Side-chain changes in a nanobody directed at an HNH domain-containing protein

The target was an HNH domain-containing protein from Eubacteriales, and the sequence used may represent only one of its domains. The site considered here was largely helical, with some loop residues, and mixed hydrophobic and aromatic side chains with several basic ones.

Target sequence: MARSIMQVGRYCYICKKEYNLYTTTNLEEHHVFGGPLRSLSEHYGLKVYLCHRHHNEPPTGVHFDATARWRLERDAKRAFDQRHGAGMLDKLIKKVQEDKADAV

Starting nanobody sequence: EVQLVESGGGLVQAGGSLRLSCAASGFTVSTSDMGWYRQAPGKQRVVVASIIFRGMNLYPDSVKGRFTISRDNAKNTVYLQMNSLKPEDTAVYYCAKRVPGEGPDYDHWGQGTQVTVSS

Folding the sequences together gives this model.
Amino acid sequence: MARSIMQVGRYCYICKKEYNLYTTTNLEEHHVFGGPLRSLSEHYGLKVYLCHRHHNEPPTGVHFDATARWRLERDAKRAFDQRHGAGMLDKLIKKVQEDKADAV
Amino acid sequence: EVQLVESGGGLVQAGGSLRLSCAASGFTVSTSDMGWYRQAPGKQRVVVASIIFRGMNLYPDSVKGRFTISRDNAKNTVYLQMNSLKPEDTAVYYCAKRVPGEGPDYDHWGQGTQVTVSS
């Protein structure tokens, strides 16, 4: 399993980013791009740790807060592109979505 | 031990073509993220082609349509076909193996091959 490229260490990403708090307990791993893109998120470490409040609890959890999801996607894009080149995550996602044949 | 050996660089006239090769050992190119990078004098190393995630080829806009990355799995070798070369393509070209989800300290780089495009 790949390490996250979005954070170093095991803490709630959103607690740190939004509130400057270091929450280290009851963490859940969250893949920034889910569904058909979950394997891409795992492969490149586009994932963070989130506490329950920011993962699965209304109204601030990423499953209930579109702005929080958008910020995570923005941050994932920045992290990926810093390593792989400007605009490259968008190109990769587009190709994955357009490719009807798996790499099998 | 991972090793990458680039070859095929040289002097070429603008509009010409070159094919770079990267012979790899110590790992299998068919299952790895591979890329070609270049570094011009006084500039940062930048990507010009990648084979990543499920074998997908990616290119920055500056070389798209002119450069093609490919691999020969039987020879464990990655290629960069460079067409319609321009003086701004002059650089040292590096082959790289990238480890997904890790920082740059885990990447493996070749020694580089010089490409010089004269006008």
């Amino acid at each position: 399993m790949a390490r996250s490229i979005m954070q170093v260490g095991r803490y709630c990403y959103i607690c740190k980013k939004e509130y400057n708090l270091y929450t280290t307990t009851n963490l859940e791993e969250h893949h920034v791009f889910g569904g058909p893109l979950r394997s891409l998120s795992e492969h490149y470490g586009l994932k963070v740790y989130l506490c329950h409040r920011h993962h699965n609890e209304p109204p601030t959890g990423v499953h209930f807060d579109a702005t929080a999801r958008w910020r995570l996607e923005r941050d994932a894009k920045r992290a990926f592109d810093q390593r792989h080149g400007a605009g490259m995550l968008d190109k990769l996602i587009k190709k994955v979505q357009e490719d009807k044949a798996d790499a099998v | 031990e991972v090793q990458l050996v680039e070859s095929g660089g040289g002097l070429v006239q603008a509009g010409g073509s070159l094919r770079l090769s990267c012979a790899a050992s110590g790992f299998t190119v068919s299952t790895s993220d591979m890329g070609w990078y270049r570094q011009a004098p006084g500039k940062q190393r930048v990507v010009v082609a990648s084979i990543i995630f499920r074998g997908m080829n990616l290119y920055p806009d500056s070389v798209k349509g002119r450069f093609t990355i490919s691999r020969d799995n039987a020879k464990n070798t990655v290629y960069l076909q460079m067409n319609s070369l321009k003086p701004e393509d002059t650089a040292v070209y590096y082959c790289a193996k990238r480890v997904p989800g890790e920082g740059p300290d885990y990447d493996h780089w070749g020694q580089g091959t010089q490409v010089t495009v004269s006008s």

Nothing here rests on a binding experiment; every structure and outcome was computed. Residues were numbered sequentially along each chain, not by an antibody scheme. Each variant was made from, and compared with, the best design up to that point, called the parent.

The first variant carried N57L in the binder's CDR2. The starting design could not be placed reliably on the target, so N57 had no assignable contacts. The change was computed to be unfavorable and was dropped. The variant's placement was also uncertain, leaving no structural explanation.

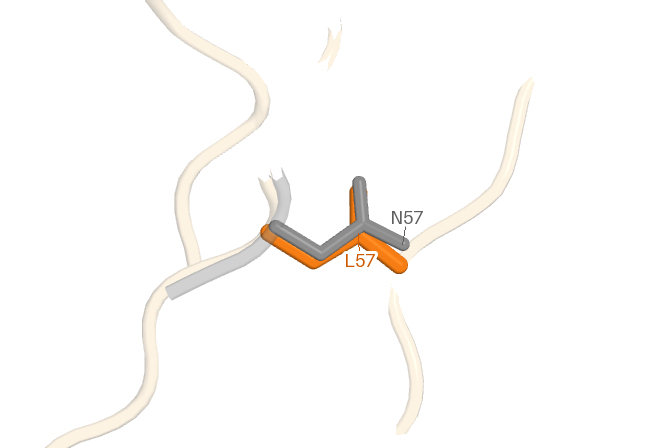
N57L, with the old side chain in gray and the new in orange; target residues, blue in the close-ups, are too distant to be drawn here. These views use one predicted model apiece and draw its polar contacts as dashes; a bond that most other predictions lack is treated as absent in the text.

L58I in CDR2 was combined with R98K in CDR3, again with the original contacts unknown. By the model, this conservative pair made binding less likely, and the starting design remained the parent. No dependable pose emerged to show why.

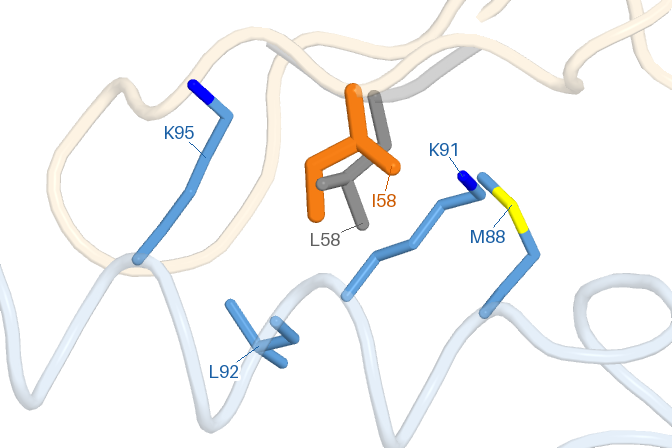
L58I with target residues M88, K91, L92 and K95.

R98L replaced the same arginine, whose partners were still undefined, with leucine. This change was computed to be favorable and was carried forward. The binder now had a credible pose, in which L98 only grazed target R83 and H84. The benefit may therefore have come less from new packing than from removing a positive charge near target R83.

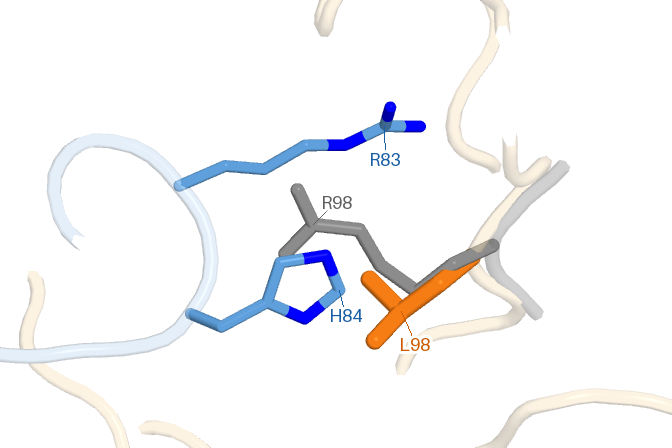
R98L beside target R83 and H84.

P100K altered a CDR3 proline that rested against target H43 and Y44. The variant was less likely to bind, by the model, and was set aside. K100 retained only the H43 contact, while binder I52 and P60 lost their packing on target L92 and M88, respectively. A compact, rigid ring probably suited this aromatic surface better than a flexible, charged chain.

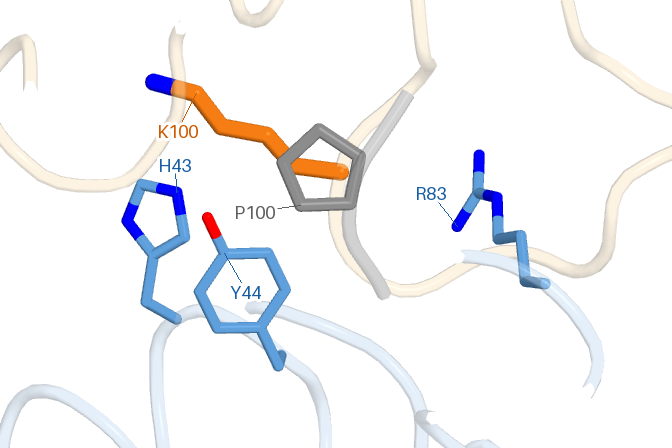
P100K with target H43, Y44 and R83.

D33S in CDR1 was paired with F53P in CDR2. D33 had hydrogen-bonded to target H43 and Y44, while F53 lay against target S39, L40, H43, Y44, L92 and V96 and made a backbone hydrogen bond to Y44. The pair was computed to be strongly unfavorable and was not kept. No reliable pose remained. Losing both a polar anchor and a broad aromatic contact could explain this, although their shares could not be separated.

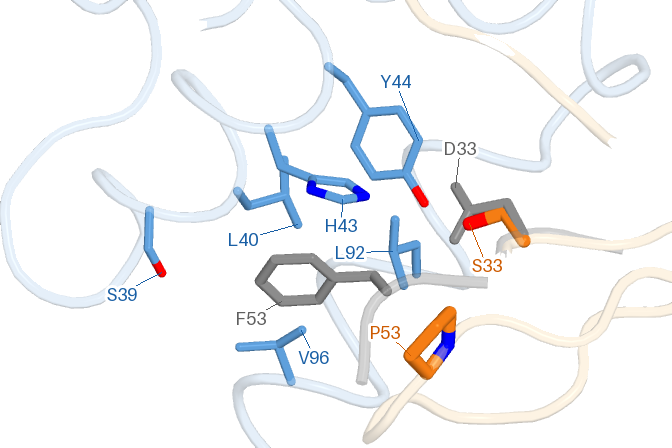
F53P and D33S, laid onto the parent's pose, with target S39, L40, H43, Y44, L92 and V96.

Another variant introduced two tyrosines, L58Y and D107Y. L58 had packed against target M88, K91, L92 and K95, and D107 in CDR3 had formed a salt bridge with target R83. The model rated binding less likely, so the parent stood. In a shifted pose, Y58 lay on target G85 and M88, and Y107 packed on R83 and hydrogen-bonded to its backbone. Binder F53 lost touch with target S39 and L40. The new contacts apparently did not repay this displacement and the missing salt bridge.

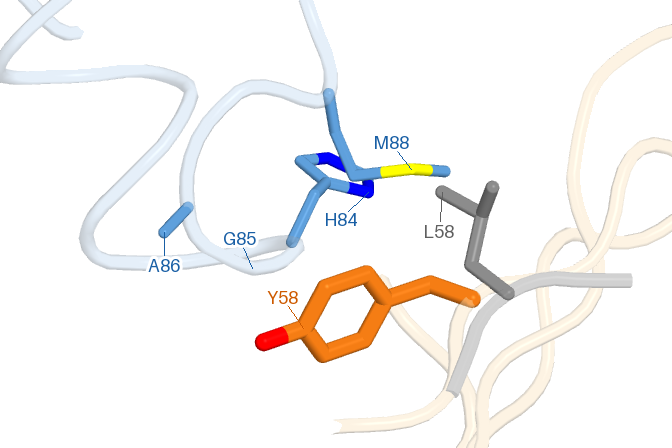
L58Y, with the parent laid onto the variant's pose, near target H84, G85, A86 and M88.

M56Y and G101S were made together. M56 in CDR2 had contacted target L92, K95 and V96, and G101 in CDR3 had shared a backbone-to-backbone hydrogen bond with target R3. Computed to be favorable, the variant became the parent. Y56 preserved the methionine's contacts and added packing and a hydrogen bond to target D99. S101 lay against target A2, and binder G103 gained a backbone hydrogen bond to target R83. Tyrosine plausibly helped by covering a hydrophobic patch while reaching its polar edge, but this variant isolated neither change.

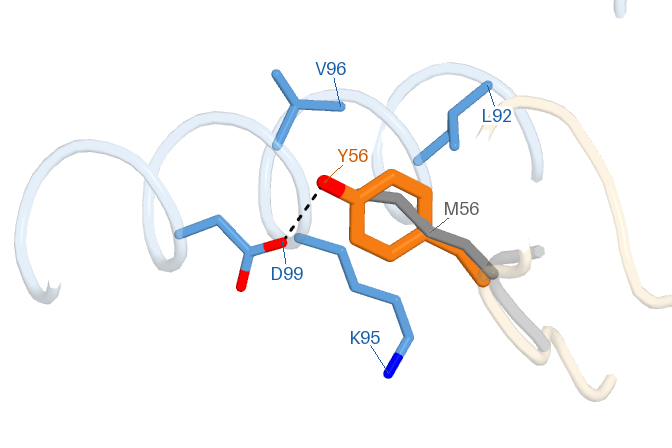
M56Y with target L92, K95, V96 and D99.

G103D and P104D placed two acids in CDR3, where G103 had its backbone bond to target R83 and P104 only brushed that residue. The predicted likelihood of binding was essentially unchanged, and the parent was retained. Both aspartates formed salt bridges with target R3, but the backbone bonds from binder positions 102 and 103 to R83 disappeared, as did the contact of S101 with target A2. Gains and losses seemed to cancel.

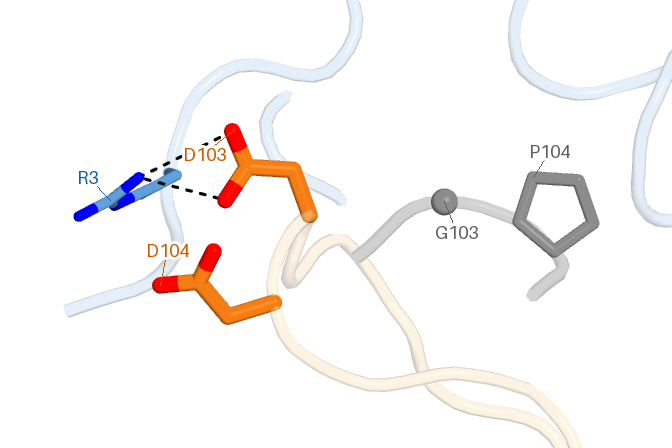
G103D and P104D with target R3, the parent laid onto the variant's pose.

F53M and Y59E both fell in CDR2. F53 had covered the patch around target L40, H43 and Y44, whereas Y59 made only glancing contact with target M88 and K91. This variant was far less likely to bind, by the model, and was discarded. M53 no longer reached target S39 or V96 and lacked the backbone bond to Y44. E59 gained a backbone bond to target K91, but binder R54 and G103 lost their bonds to target S39 and R83. Methionine may have filled the patch less well than a ring, though Y59E could also have contributed.

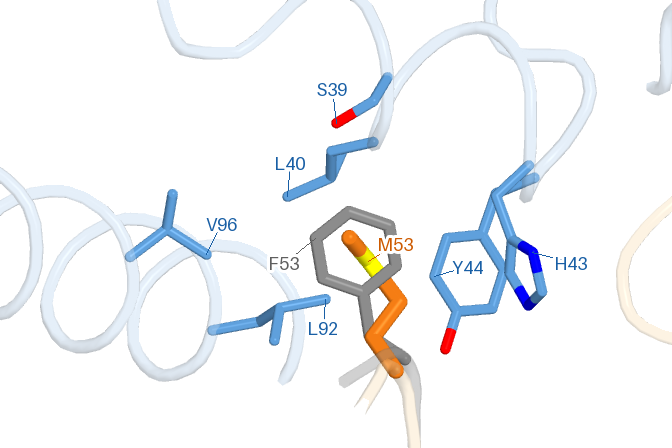
F53M among target S39, L40, H43, Y44, L92 and V96.

I52G removed a CDR2 side chain that touched target L92, and the accompanying G103W enlarged the glycine bonded to target R83. The combination was computed to be favorable, and both changes were kept. W103 packed against target I5, Q7 and V8, while G52 barely reached target H43 and Y44. Binder D33 and V47 gained packing on target H43 and H84, respectively, although some contacts lapsed, including the bond from D33 to Y44. The indole probably extended the interface onto the target's N-terminal loop, but its effect was not separated from that of I52G.

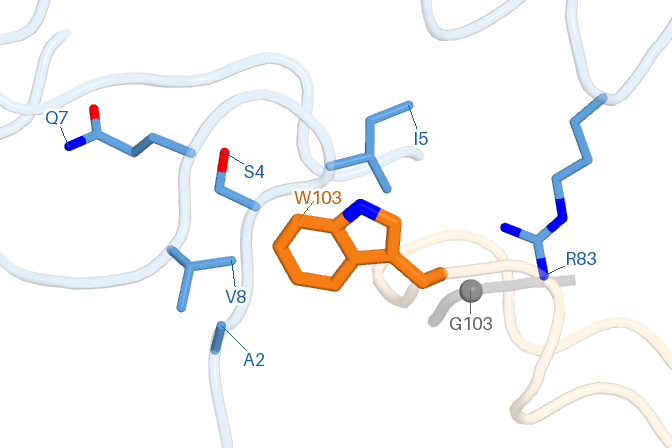
G103W with target A2, S4, I5, Q7, V8 and R83.

L98H and P100V changed the leucine at the fringe of target R83 and H84 and the proline that lay on target H43 and Y44, with a backbone bond to R83. Binding became much less likely in the model, and neither change was adopted. The variant could not be positioned with confidence. A more polar residue at 98, a less constrained loop at 100, or both may have been responsible.

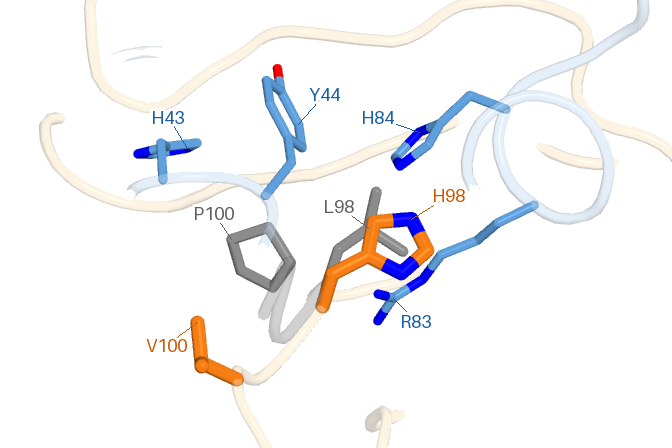
P100V and L98H, laid onto the parent's pose, with target H43, Y44, R83 and H84.

F53Y added a hydroxyl to the ring that now contacted target S39, L40, H43, Y44 and V96. It was computed to be about neutral, and phenylalanine stayed. Y53 kept all these contacts and added a hydrogen bond to S39. The ring seemed to be what mattered, with the new bond perhaps only offsetting the cost of taking the hydroxyl out of water.

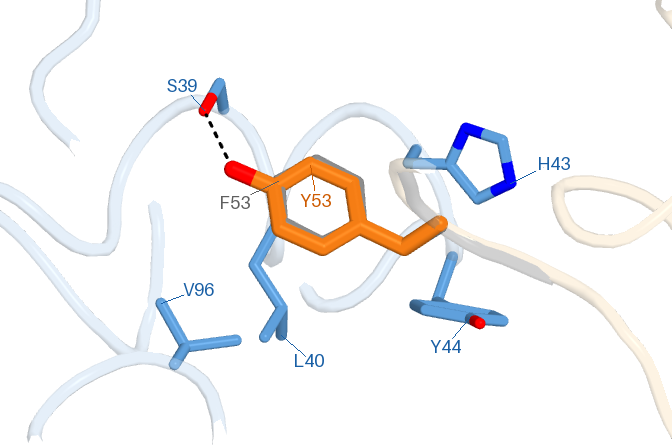
F53Y with target S39, L40, H43, Y44 and V96.

V99P replaced a CDR3 valine whose backbone hydrogen-bonded to target R83. The change was unfavorable by computation and was left behind. P99 had no persistent target contact, and binder P100 and E102 also lost their backbone bonds to R83. Proline restricts the main chain, so it probably distorted the stretch of loop that held this arginine.

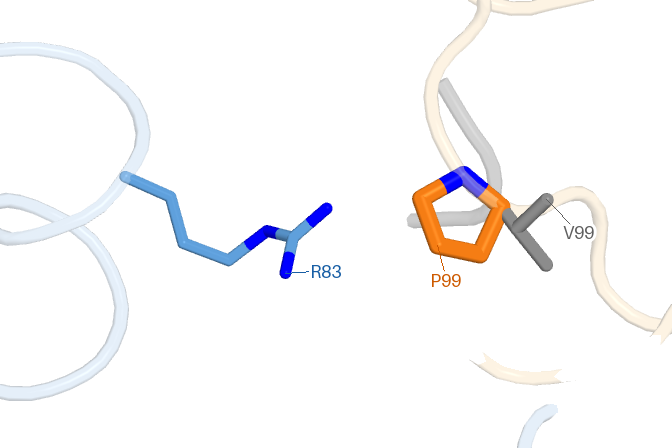
V99P beside target R83.

S101G restored glycine where serine only skimmed the target, around R3 to I5 and E42 to G45. By the model, the variant was about as likely to bind as the parent, which was kept. G101 recovered its backbone bond with target R3, while binder P100 lost its bond to target R83. This apparently even trade suggested that M56Y had supplied most of the earlier paired gain, although the parent had since changed.

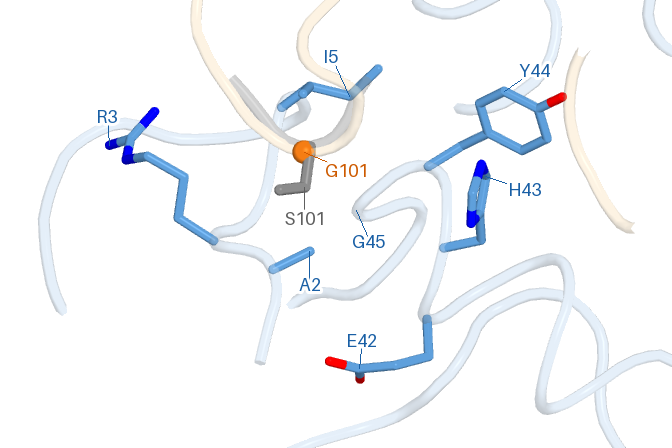
S101G with target A2, R3, I5 and E42 to G45.

D33S, this time alone, shortened the aspartate that packed on and hydrogen-bonded to target H43. The computed effect was strongly unfavorable, and D33 was retained. S33 instead touched target Y44 and bonded to H84, while binder P100 lost its hold on target H43 and R83. The carboxylate thus appeared both to anchor H43 and to help seat CDR3.

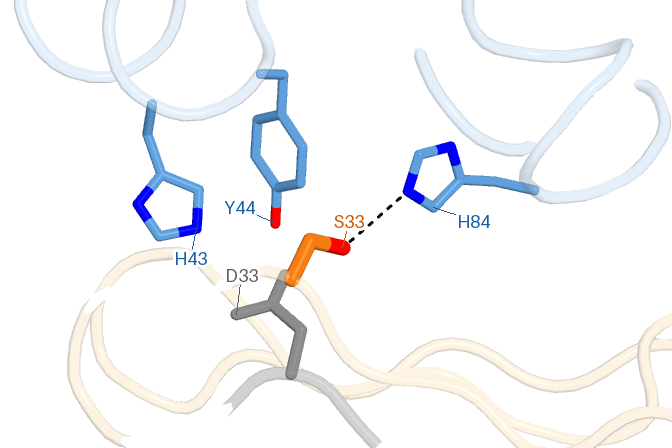
D33S with target H43, Y44 and H84.

Y106H altered a CDR3 residue with no lasting contact to the target. It made no appreciable difference to predicted binding and was not taken up. H106 likewise found no steady partner, as expected for a peripheral position, although binder L58 gained a contact with target K95.

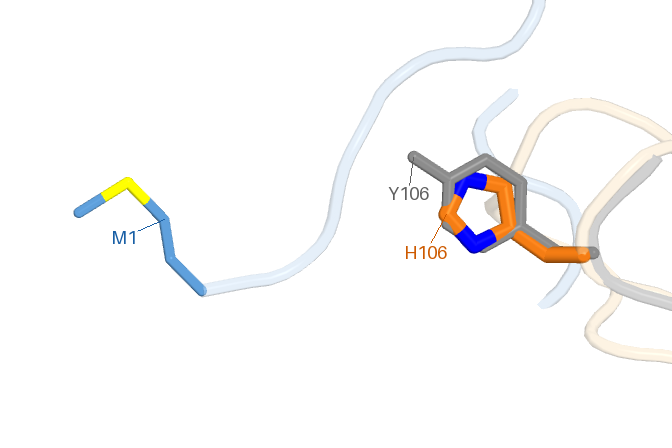
Y106H with target M1.

The best design overall carried I52G, M56Y, R98L, G101S and G103W. By the model it was far more likely to bind than the starting nanobody, although its interface was predicted with only moderate confidence.

Final nanobody sequence: EVQLVESGGGLVQAGGSLRLSCAASGFTVSTSDMGWYRQAPGKQRVVVASIGFRGYNLYPDSVKGRFTISRDNAKNTVYLQMNSLKPEDTAVYYCAKLVPSEWPDYDHWGQGTQVTVSS

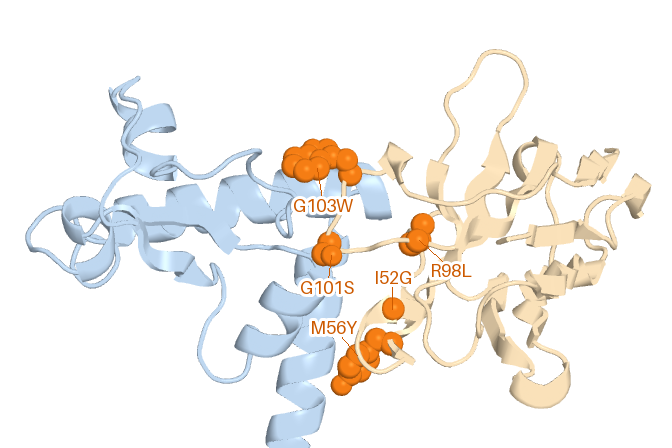
The final complex, with the target in pale blue, the binder in pale orange and side chains that differ from the start as orange spheres.

Taken together, the predictions favored a binder that surrounded target H43 and Y44 with an aspartate at 33, an aromatic ring (phenylalanine or tyrosine) at 53 and a proline at 100. They also favored holding target R83 through CDR3 backbone bonds and a salt bridge from D107, with leucine rather than arginine nearby at 98. On the less direct evidence of paired changes, they preferred tyrosine at 56 against target L92 to D99, leucine at 58 on target F80, M88 and L92, and tryptophan at 103 on the N-terminal loop, accompanied by glycine at 52.

Binder positions 101 and 106 tolerated the alternatives tried, and extra hydrogen bonds or salt bridges did not by themselves ensure a predicted gain. The predictions argued against serine at 33, leucine at 57 and proline at 99, and against every variant that gave up the aromatic ring at 53 or the proline at 100.